User: The target is LD-carboxypeptidase from Clostridium, and the binder is a 66-residue minibinder.

Target sequence: MELLKHGDSVGIVACSNGLDKKSNIIMKELEETLSILGFQTIFSNNLYRTKSIFNGSNKEKAEILMDFFNNPDIKAIFDVSGGDLANGILDYLDFEIIKKNPKLFFGYSDLTVILNAIYAKTGMKTCLYQIRNIVDENKDIQINNFKNTFINMKTNKEYNEITTVENKNLS

Starting binder: MSKIEEFERLSKELLKKAKKLGPQYEEEVESIIRVVKENPRLVEEAIKALKEFKKNGGIKLPFFIS

This is the structural model for those sequences.
């Protein structure tokens, strides 16, 4: 797994349900935060729902994901969606393209089906992670965790020490 | 206790607590459960992830499928 560097481009996709149009504010905050971290952001052209929960056909969504994998300038791909639709794109993915173009791929919730399929079929490591965490509740902690994990390569011990401050809600 | 039994006990405990905190906490625990269901070999790494999630009070950390 290659760490992210200043100036790298990162891709944003929505392989499950399309985002509500109000999420444009959150996507702008995400782009600004990623820029502060040193990254250029490339958004998929089909993030938002156009009809009901849909943001394009399964084939169209899979083709955009394949285009992002094929783009050598994109060093990481973050899915920002959730819901119920991710399973439908699996039959349209070209896992040989993914295998030949390994890069960081992140998803959350419904995206687990795609994360598991990519790993199972290609051996490429995937990550259960929602990038929107860096612009949501506890964003300062989450930004530091992102930096330590994917930019600075902190050890698991150092990473855990940073993240265990003053929250006992689950203990 | 076997690792799978430890995982099942810990995930049940954390699901109960996470439901009181909100759906995003619950979904984090459920996502790890789904990963272990499809990848039983990751059960030890998932136990570690859940223990850290509990210790840090529900701060969401990256979990690698590898």
């Amino acid at each position: 797994m290659e760490l992210l560097k200043h100036g790298d481009s990162v891709g944003i996709v929505a392989c499950s349900n399309g985002l509500d149009k109000k999420s444009n504010i959150i996507m702008k905050e995400l782009e600004e935060t990623l820029s502060i971290l040193g990254f250029q952001t490339i958004f998929s052209n089909n993030l938002y729902r156009t009809k009901s929960i849909f943001n394009g056909s399964n084939k169209e969504k899979a083709e955009i994901l394949m285009d992002f994998f094929n783009n050598p300038d994109i060093k990481a791909i973050f899915d920002v969606s959730g819901g119920d639709l991710a399973n439908g794109i699996l039959d349209y993915l070209d896992f040989e393209i993914i295998k030949k173009n390994p890069k960081l791929f992140f998803g959350y919730s419904d995206l687990t089906v795609i994360l598991n399929a990519i790993y199972a079929k290609t051996g490429m490591k995937t990550c259960l992670y929602q990038i929107r965490n860096i612009v949501d509740e506890n964003k300062d902690i989450q930004i530091n965790n992102f930096k330590n994990t994917f930019i600075n390569m902190k050890t698991n011990k150092e990473y855990n020490e940073i993240t265990t401050v003053e929250n006992k809600n689950l203990s | 206790m076997s690792k799978i039994e430890e995982f099942e006990r810990l995930s049940k405990e954390l699901l109960k607590k996470a439901k009181k905190l909100g759906p995003q906490y619950e979904e984090e625990v459920e996502s790890i459960i789904r990963v272990v269901k499809e990848n039983p070999r990751l059960v030890e790494e998932a136990i570690k992830a859940l223990k850290e999630f509990k210790k840090n009070g529900g701060i969401k950390l990256p979990f690698f499928i590898s």

What site does it occupy?

Reply: The binder's short C-terminal strand pairs with the target strand running from Thr126 to Leu128. Its second helix and the following loop lie along the target's Tyr108, Ser109, Asn116 and Tyr119. All structures and binding effects here are computed, not measured in a laboratory.

User: What does Glu52 to Lys do, in the binder's third helix?

Reply: It is predicted to boost binding, and this variant becomes the working design. Glu52 rests against the target's Asn160, while lysine has no lasting partner. The target's Glu158 and Glu161 flank that spot, so the charge reversal may relieve repulsion.

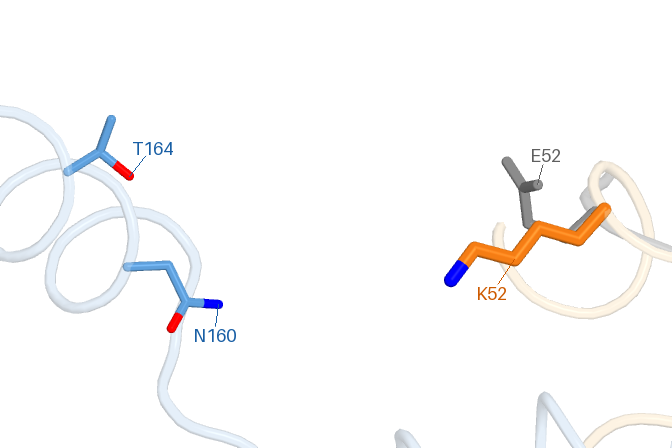
Glu52 to Lys, with the old side chain gray, the new one orange, and the target's Asn160 and Thr164 blue. In every panel, a dashed line is a polar contact in that particular model; some don't hold up in repeat predictions, and the text doesn't count them.

User: What about Lys16 to Glu in the first helix, with Leu61 to Gln in the loop before the strand?

Reply: The pair comes out ahead in the prediction, and both edits are kept. Position 16 makes no persistent target contact either way. Leu61 leans on the target's Asn145, whereas glutamine only grazes Leu128, Tyr129 and Asn145. A polar residue may suit this loosely packed spot, but neither edit is tested alone.

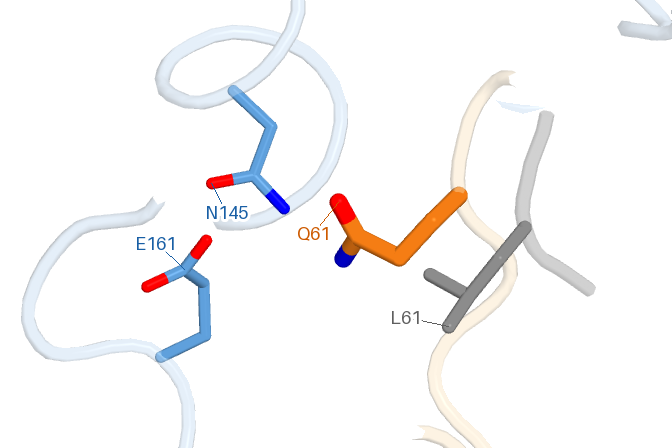
Leu61 to Gln, with the target's Asn145 and Glu161.

User: And taking Lys52 to Glu again?

Reply: The reversal is predicted to diminish binding greatly, and the binder can no longer be placed reliably. Lys52 stays. Its value without a direct contact fits a longer-range charge effect.

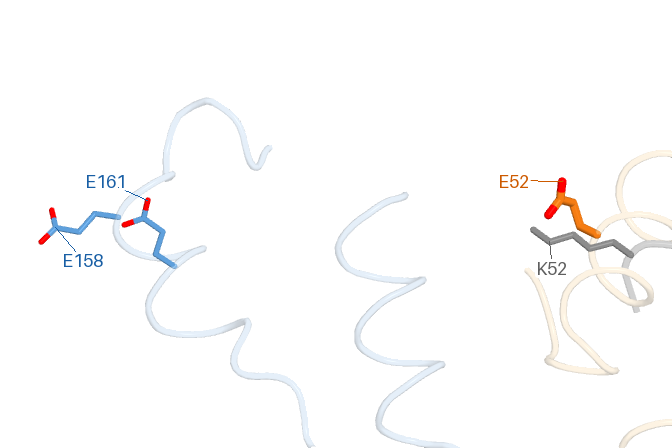
Lys52 to Glu, with the target's Glu158 and Glu161.

User: How do the loop edits Gly57 to Trp and Lys60 to Gln fare?

Reply: They come out far behind in the prediction, with no dependable placement. In the working design, Gly57 skims the target's C-terminal tail, and the Lys60 backbone hydrogen-bonds to the target's Gln142. Tryptophan may crowd or stiffen the loop, though a positive charge also disappears.

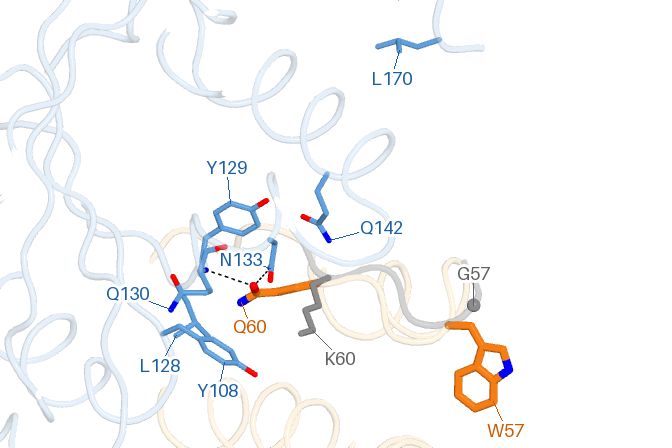
Gly57 to Trp and Lys60 to Gln, with target residues including Asn133, Gln142 and Leu170.

User: What happens with Glu27 to Gln, in the second helix?

Reply: It is predicted to diminish binding sharply. Both side chains lie against the target's Tyr108, so the contacts don't explain it. Their shapes are similar, which suggests that the negative charge matters.

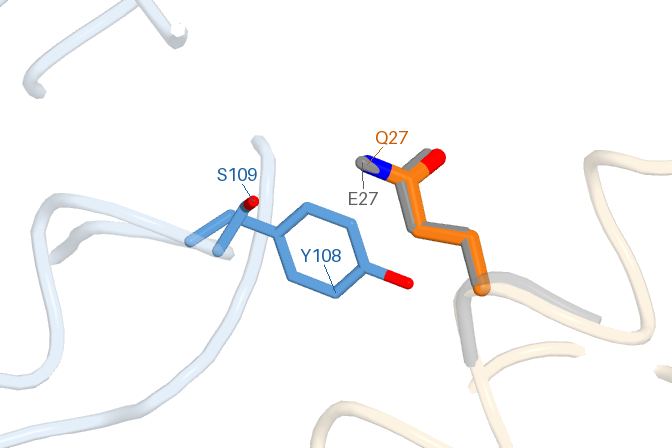
Glu27 to Gln, with the target's Tyr108 and Ser109.

User: And Lys17 to Ile, in the first helix, together with Lys52 to Glu?

Reply: This variant falls far behind in the prediction. Position 17 loses its faint contact with the target's Leu170 and Ser171, while the binder's Ser31 trades the target's Tyr108 for Ser109 and Leu128. Glu52 is already costly alone, so isoleucine need not be responsible.

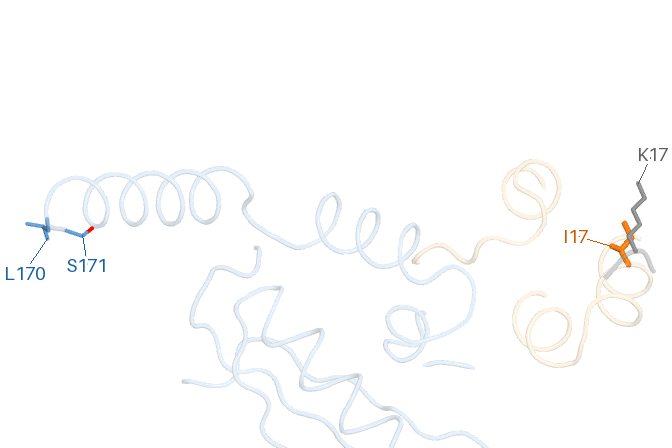
Lys17 to Ile, with the target's Leu170 and Ser171.

User: What does Gly58 to Ala do to the loop?

Reply: It is predicted to diminish binding greatly. Alanine sits more firmly against the target's Leu170, and the binder's Leu21 reaches the target's Lys168, but binder Ser31 leaves target Tyr108. Glycine may permit a backbone bend worth more than the added packing.

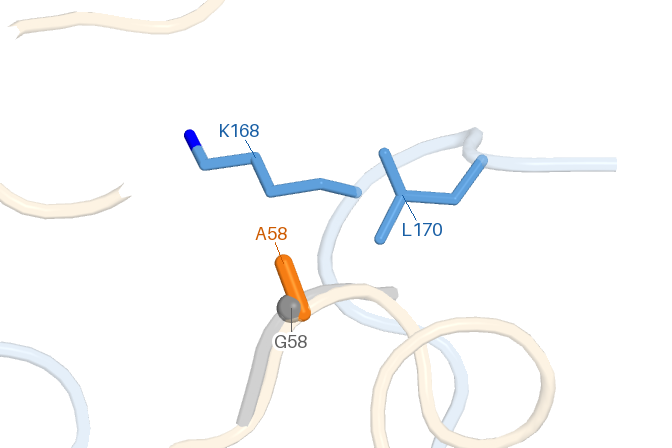
Gly58 to Ala, with the target's Lys168 and Leu170.

User: How about Lys60 to Pro, with Phe63 to Ile in the strand?

Reply: The pair comes out far behind in the prediction. Proline keeps the backbone hydrogen bond to the target's Gln142, and isoleucine keeps both pairing and packing with the target's Leu128. The contacts offer no explanation; lost charge, loop rigidity or the missing ring could each contribute.

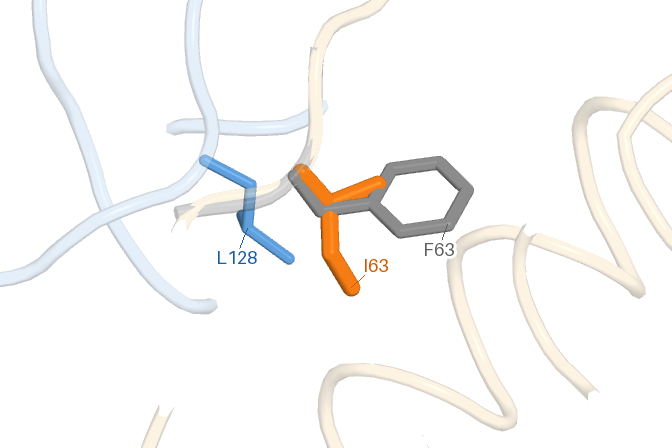
Phe63 to Ile, with the target's Leu128.

User: And Arg34 to Lys, in the second helix, with Gln61 to His?

Reply: Together they are predicted to diminish binding steeply. Lysine retains arginine's contact with the target's Thr112 but loses the hydrogen bond to its Ser109 backbone. Histidine, like glutamine, only brushes the target. Arginine's longer reach and forked tip may matter, although that edit is not isolated.

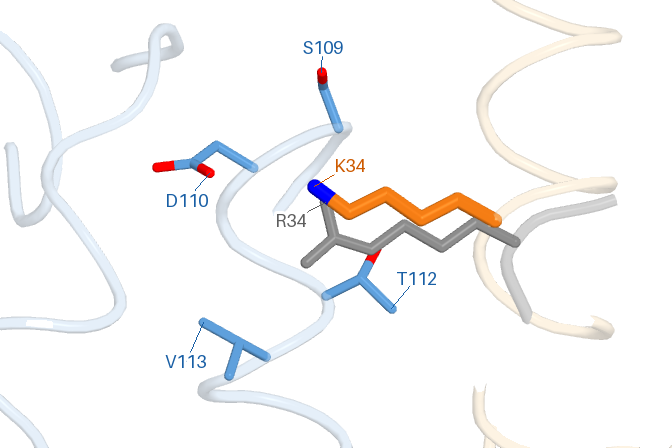
Arg34 to Lys, with the target's Ser109, Asp110, Thr112 and Val113.

User: What about Phe53 to Met, in the third helix?

Reply: It lands far behind in the prediction. Phe53 rests on the target's Leu170, and with methionine the binder's position becomes uncertain. Both are hydrophobic, so the ring's size or rigidity probably counts.

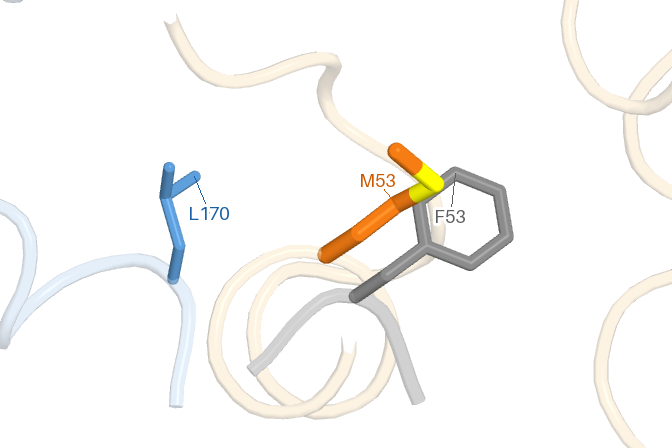
Phe53 to Met, with the target's Leu170.

User: How do Lys17 to Trp and, in the second helix, Ser31 to Asn fare?

Reply: They are predicted to boost binding, and both join the working design. Asn31 keeps serine's contact with the target's Tyr108 and adds a hydrogen bond to its Ser109 backbone. Trp17 gives up lysine's light touch on the target's tail. The longer amide at 31 is a plausible source of the gain, but the credit cannot be divided.

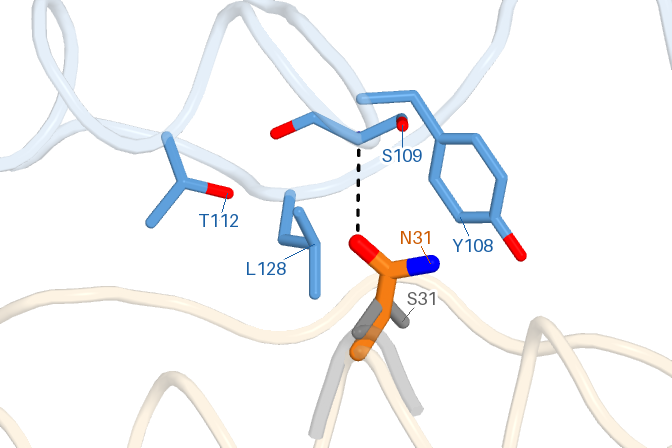
Ser31 to Asn, with the target's Tyr108, Ser109, Thr112 and Leu128.

User: And Gln61 to Leu with Phe63 to Tyr?

Reply: This variant comes out far behind in the prediction, without a trustworthy arrangement on the target. Leucine undoes an earlier retained edit, and tyrosine adds a hydroxyl to the ring that meets the target's nonpolar Leu128. Either could be unfavorable.

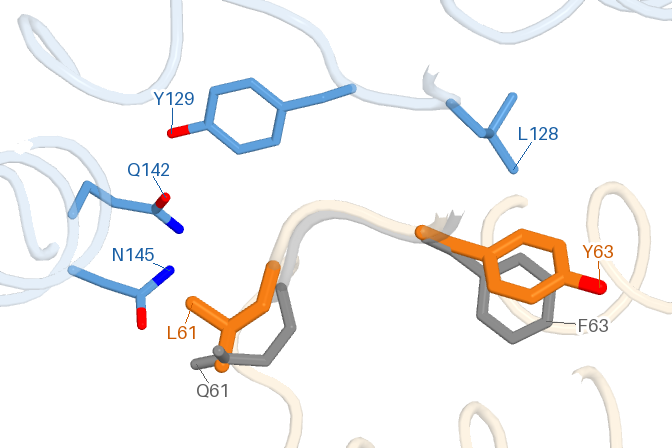
Gln61 to Leu and Phe63 to Tyr, with the target's Leu128, Tyr129, Gln142 and Asn145.

User: What do the loop edits Ile59 to Trp and Pro62 to Phe do?

Reply: They are predicted to diminish binding severely, leaving the placement unresolved. In the working design, Ile59 fits against the target's Asn138 and Ile141, and Pro62 against its Tyr129 and Phe150. Large aromatic groups may overfill these spaces, and losing proline may loosen the approach to the strand.

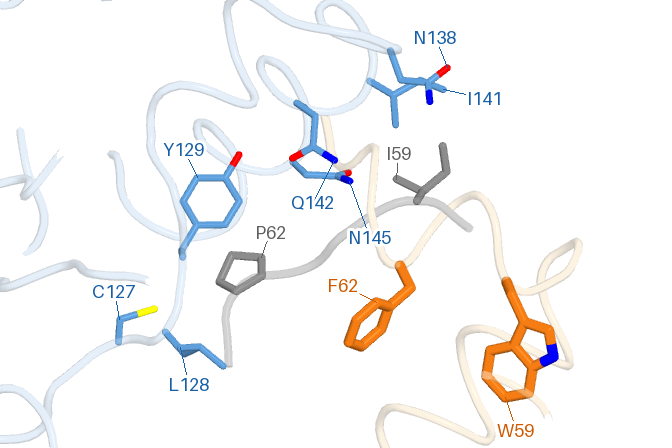
Ile59 to Trp and Pro62 to Phe, overlaid on the working design's pose, with target residues including Tyr129, Asn138 and Ile141.

User: How about Glu28 to Asn, in the second helix, with Phe63 to Trp?

Reply: The prediction puts this variant far behind. Asn28 still hydrogen-bonds to the target's Tyr108, and Trp63 still pairs with its Leu128. The binder's Val35 gains contact with target Thr112, but binder Arg34 loses its bond to target Ser109. Added bulk or lost charge may nudge the helix.

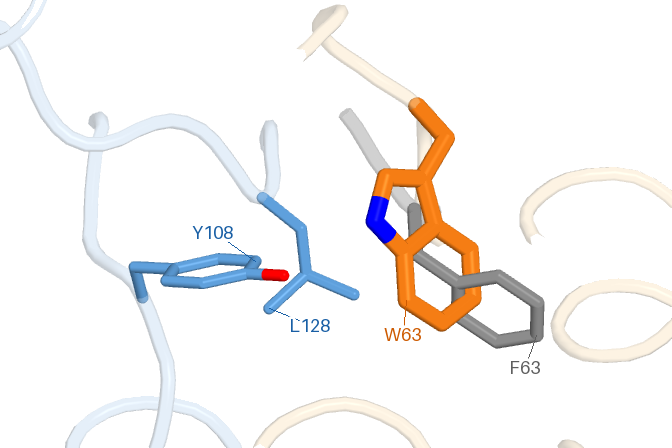
Phe63 to Trp, with the target's Tyr108 and Leu128.

User: And Gln61 to Ile, with Ile65 to His in the strand?

Reply: They are predicted to diminish binding greatly, and no reliable complex emerges. Ile65 pairs with the target's Thr126 backbone and nestles against its Leu115 and Tyr119. Polar histidine may suit that patch poorly, though the edit at 61 could also contribute.

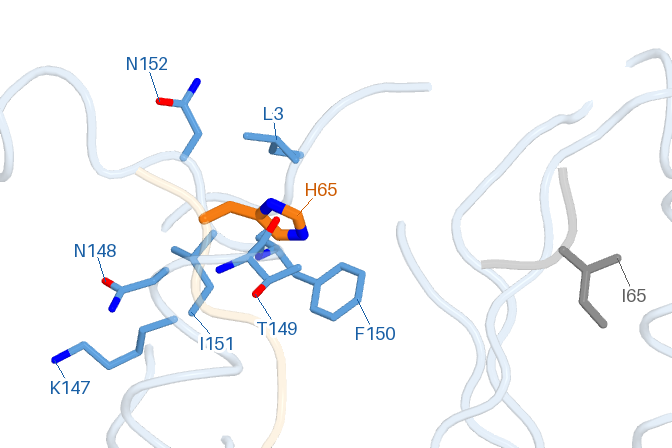
Ile65 to His, overlaid on the working design's pose, with target residues including Leu3, Thr149 and Phe150.

User: What happens with Tyr25 to Phe and Glu27 to Leu, both in the second helix?

Reply: They come out far behind in the prediction. Without its hydroxyl, position 25 loses its hydrogen bond to the target's Glu137, as does the binder's Gln24. Leu27 touches the target's Tyr108 and Ser109, but binder Asn31 loses its bond to Ser109. New contacts elsewhere apparently cannot replace this polar network.

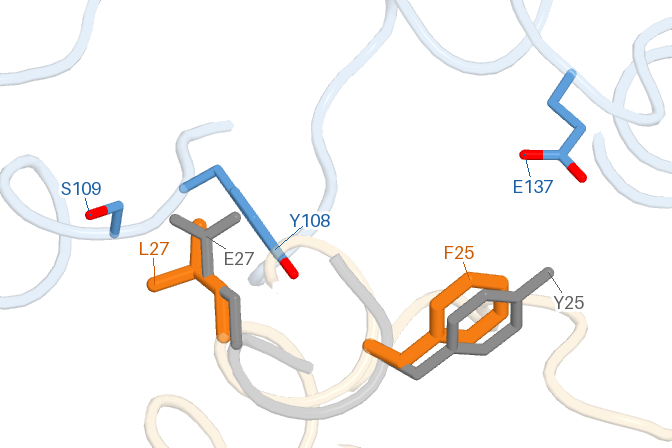
Tyr25 to Phe and Glu27 to Leu, with the target's Tyr108, Ser109 and Glu137.

User: And Phe63 to Tyr, with Ser66 to Leu at the C-terminus?

Reply: The pair is predicted to diminish binding sharply. The binder shifts and its strand slips by one residue: Phe64 now pairs with the target's Leu128, and Leu66 with its Thr126. Tyr63 moves toward the target's Phe150, and the second helix loses hydrogen bonds. A hydrophobic terminal residue may encourage this alternative alignment.

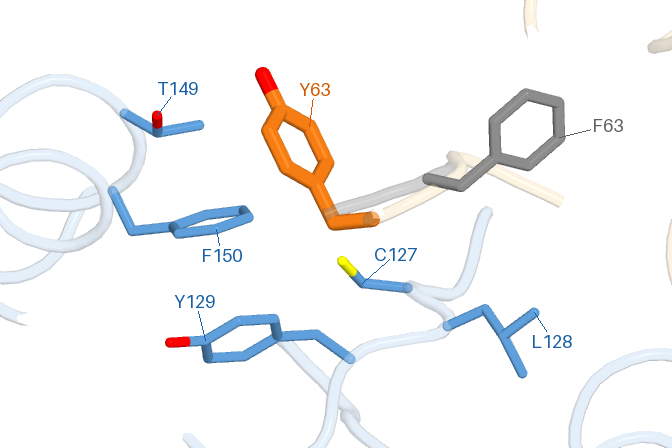
Phe63 to Tyr, with the target's Cys127, Leu128, Tyr129, Thr149 and Phe150.

User: Which design is best overall?

Reply: The working design carrying Lys16 to Glu, Lys17 to Trp, Ser31 to Asn, Glu52 to Lys and Leu61 to Gln. It comes out far ahead of the start in the prediction, with a confidently modelled interface.

Final sequence: MSKIEEFERLSKELLEWAKKLGPQYEEEVENIIRVVKENPRLVEEAIKALKKFKKNGGIKQPFFIS

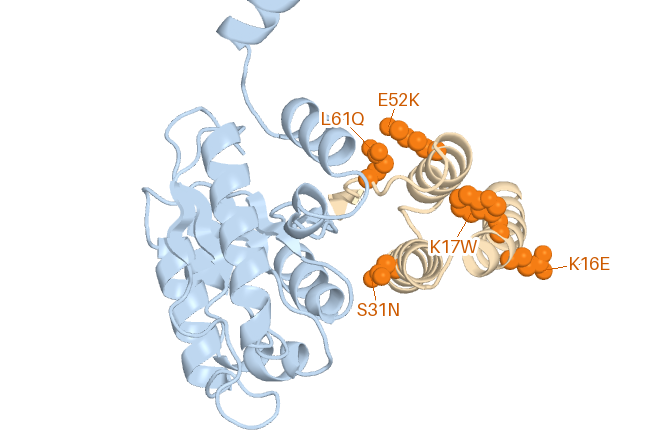
The final complex, with the target pale blue, the binder pale orange, and side chains that differ from the start as orange spheres.

User: What does this target want from a binder?

Reply: The predictions favor a hydrophobic strand paired with the target's Thr126 and Leu128. Binder Phe63 covers target Leu128, Phe64 meets target Cys127 and Phe150, and Ile65 meets target Leu115 and Tyr119. Leading into that strand, they favor aromatic Phe53, flexible Gly57 and Gly58, and modestly sized Ile59 and Pro62.

Along the second helix, they favor polar side chains: Gln24 and Tyr25 for the target's Glu137, Glu27 and Glu28 at its Tyr108, and Asn31 and Arg34 for its Ser109 backbone. On the binder's periphery, they prefer lysine at 52 and, less certainly, glutamine at 61.

Single edits argue against Glu52, Gln27, Ala58 and Met53 in the binder. Paired edits, where the cause is less clear, suggest avoiding bulky loop residues, replacements for Phe63, a polar residue at 65, a hydrophobic one at 66, and the loss of the helix's hydrogen bonds.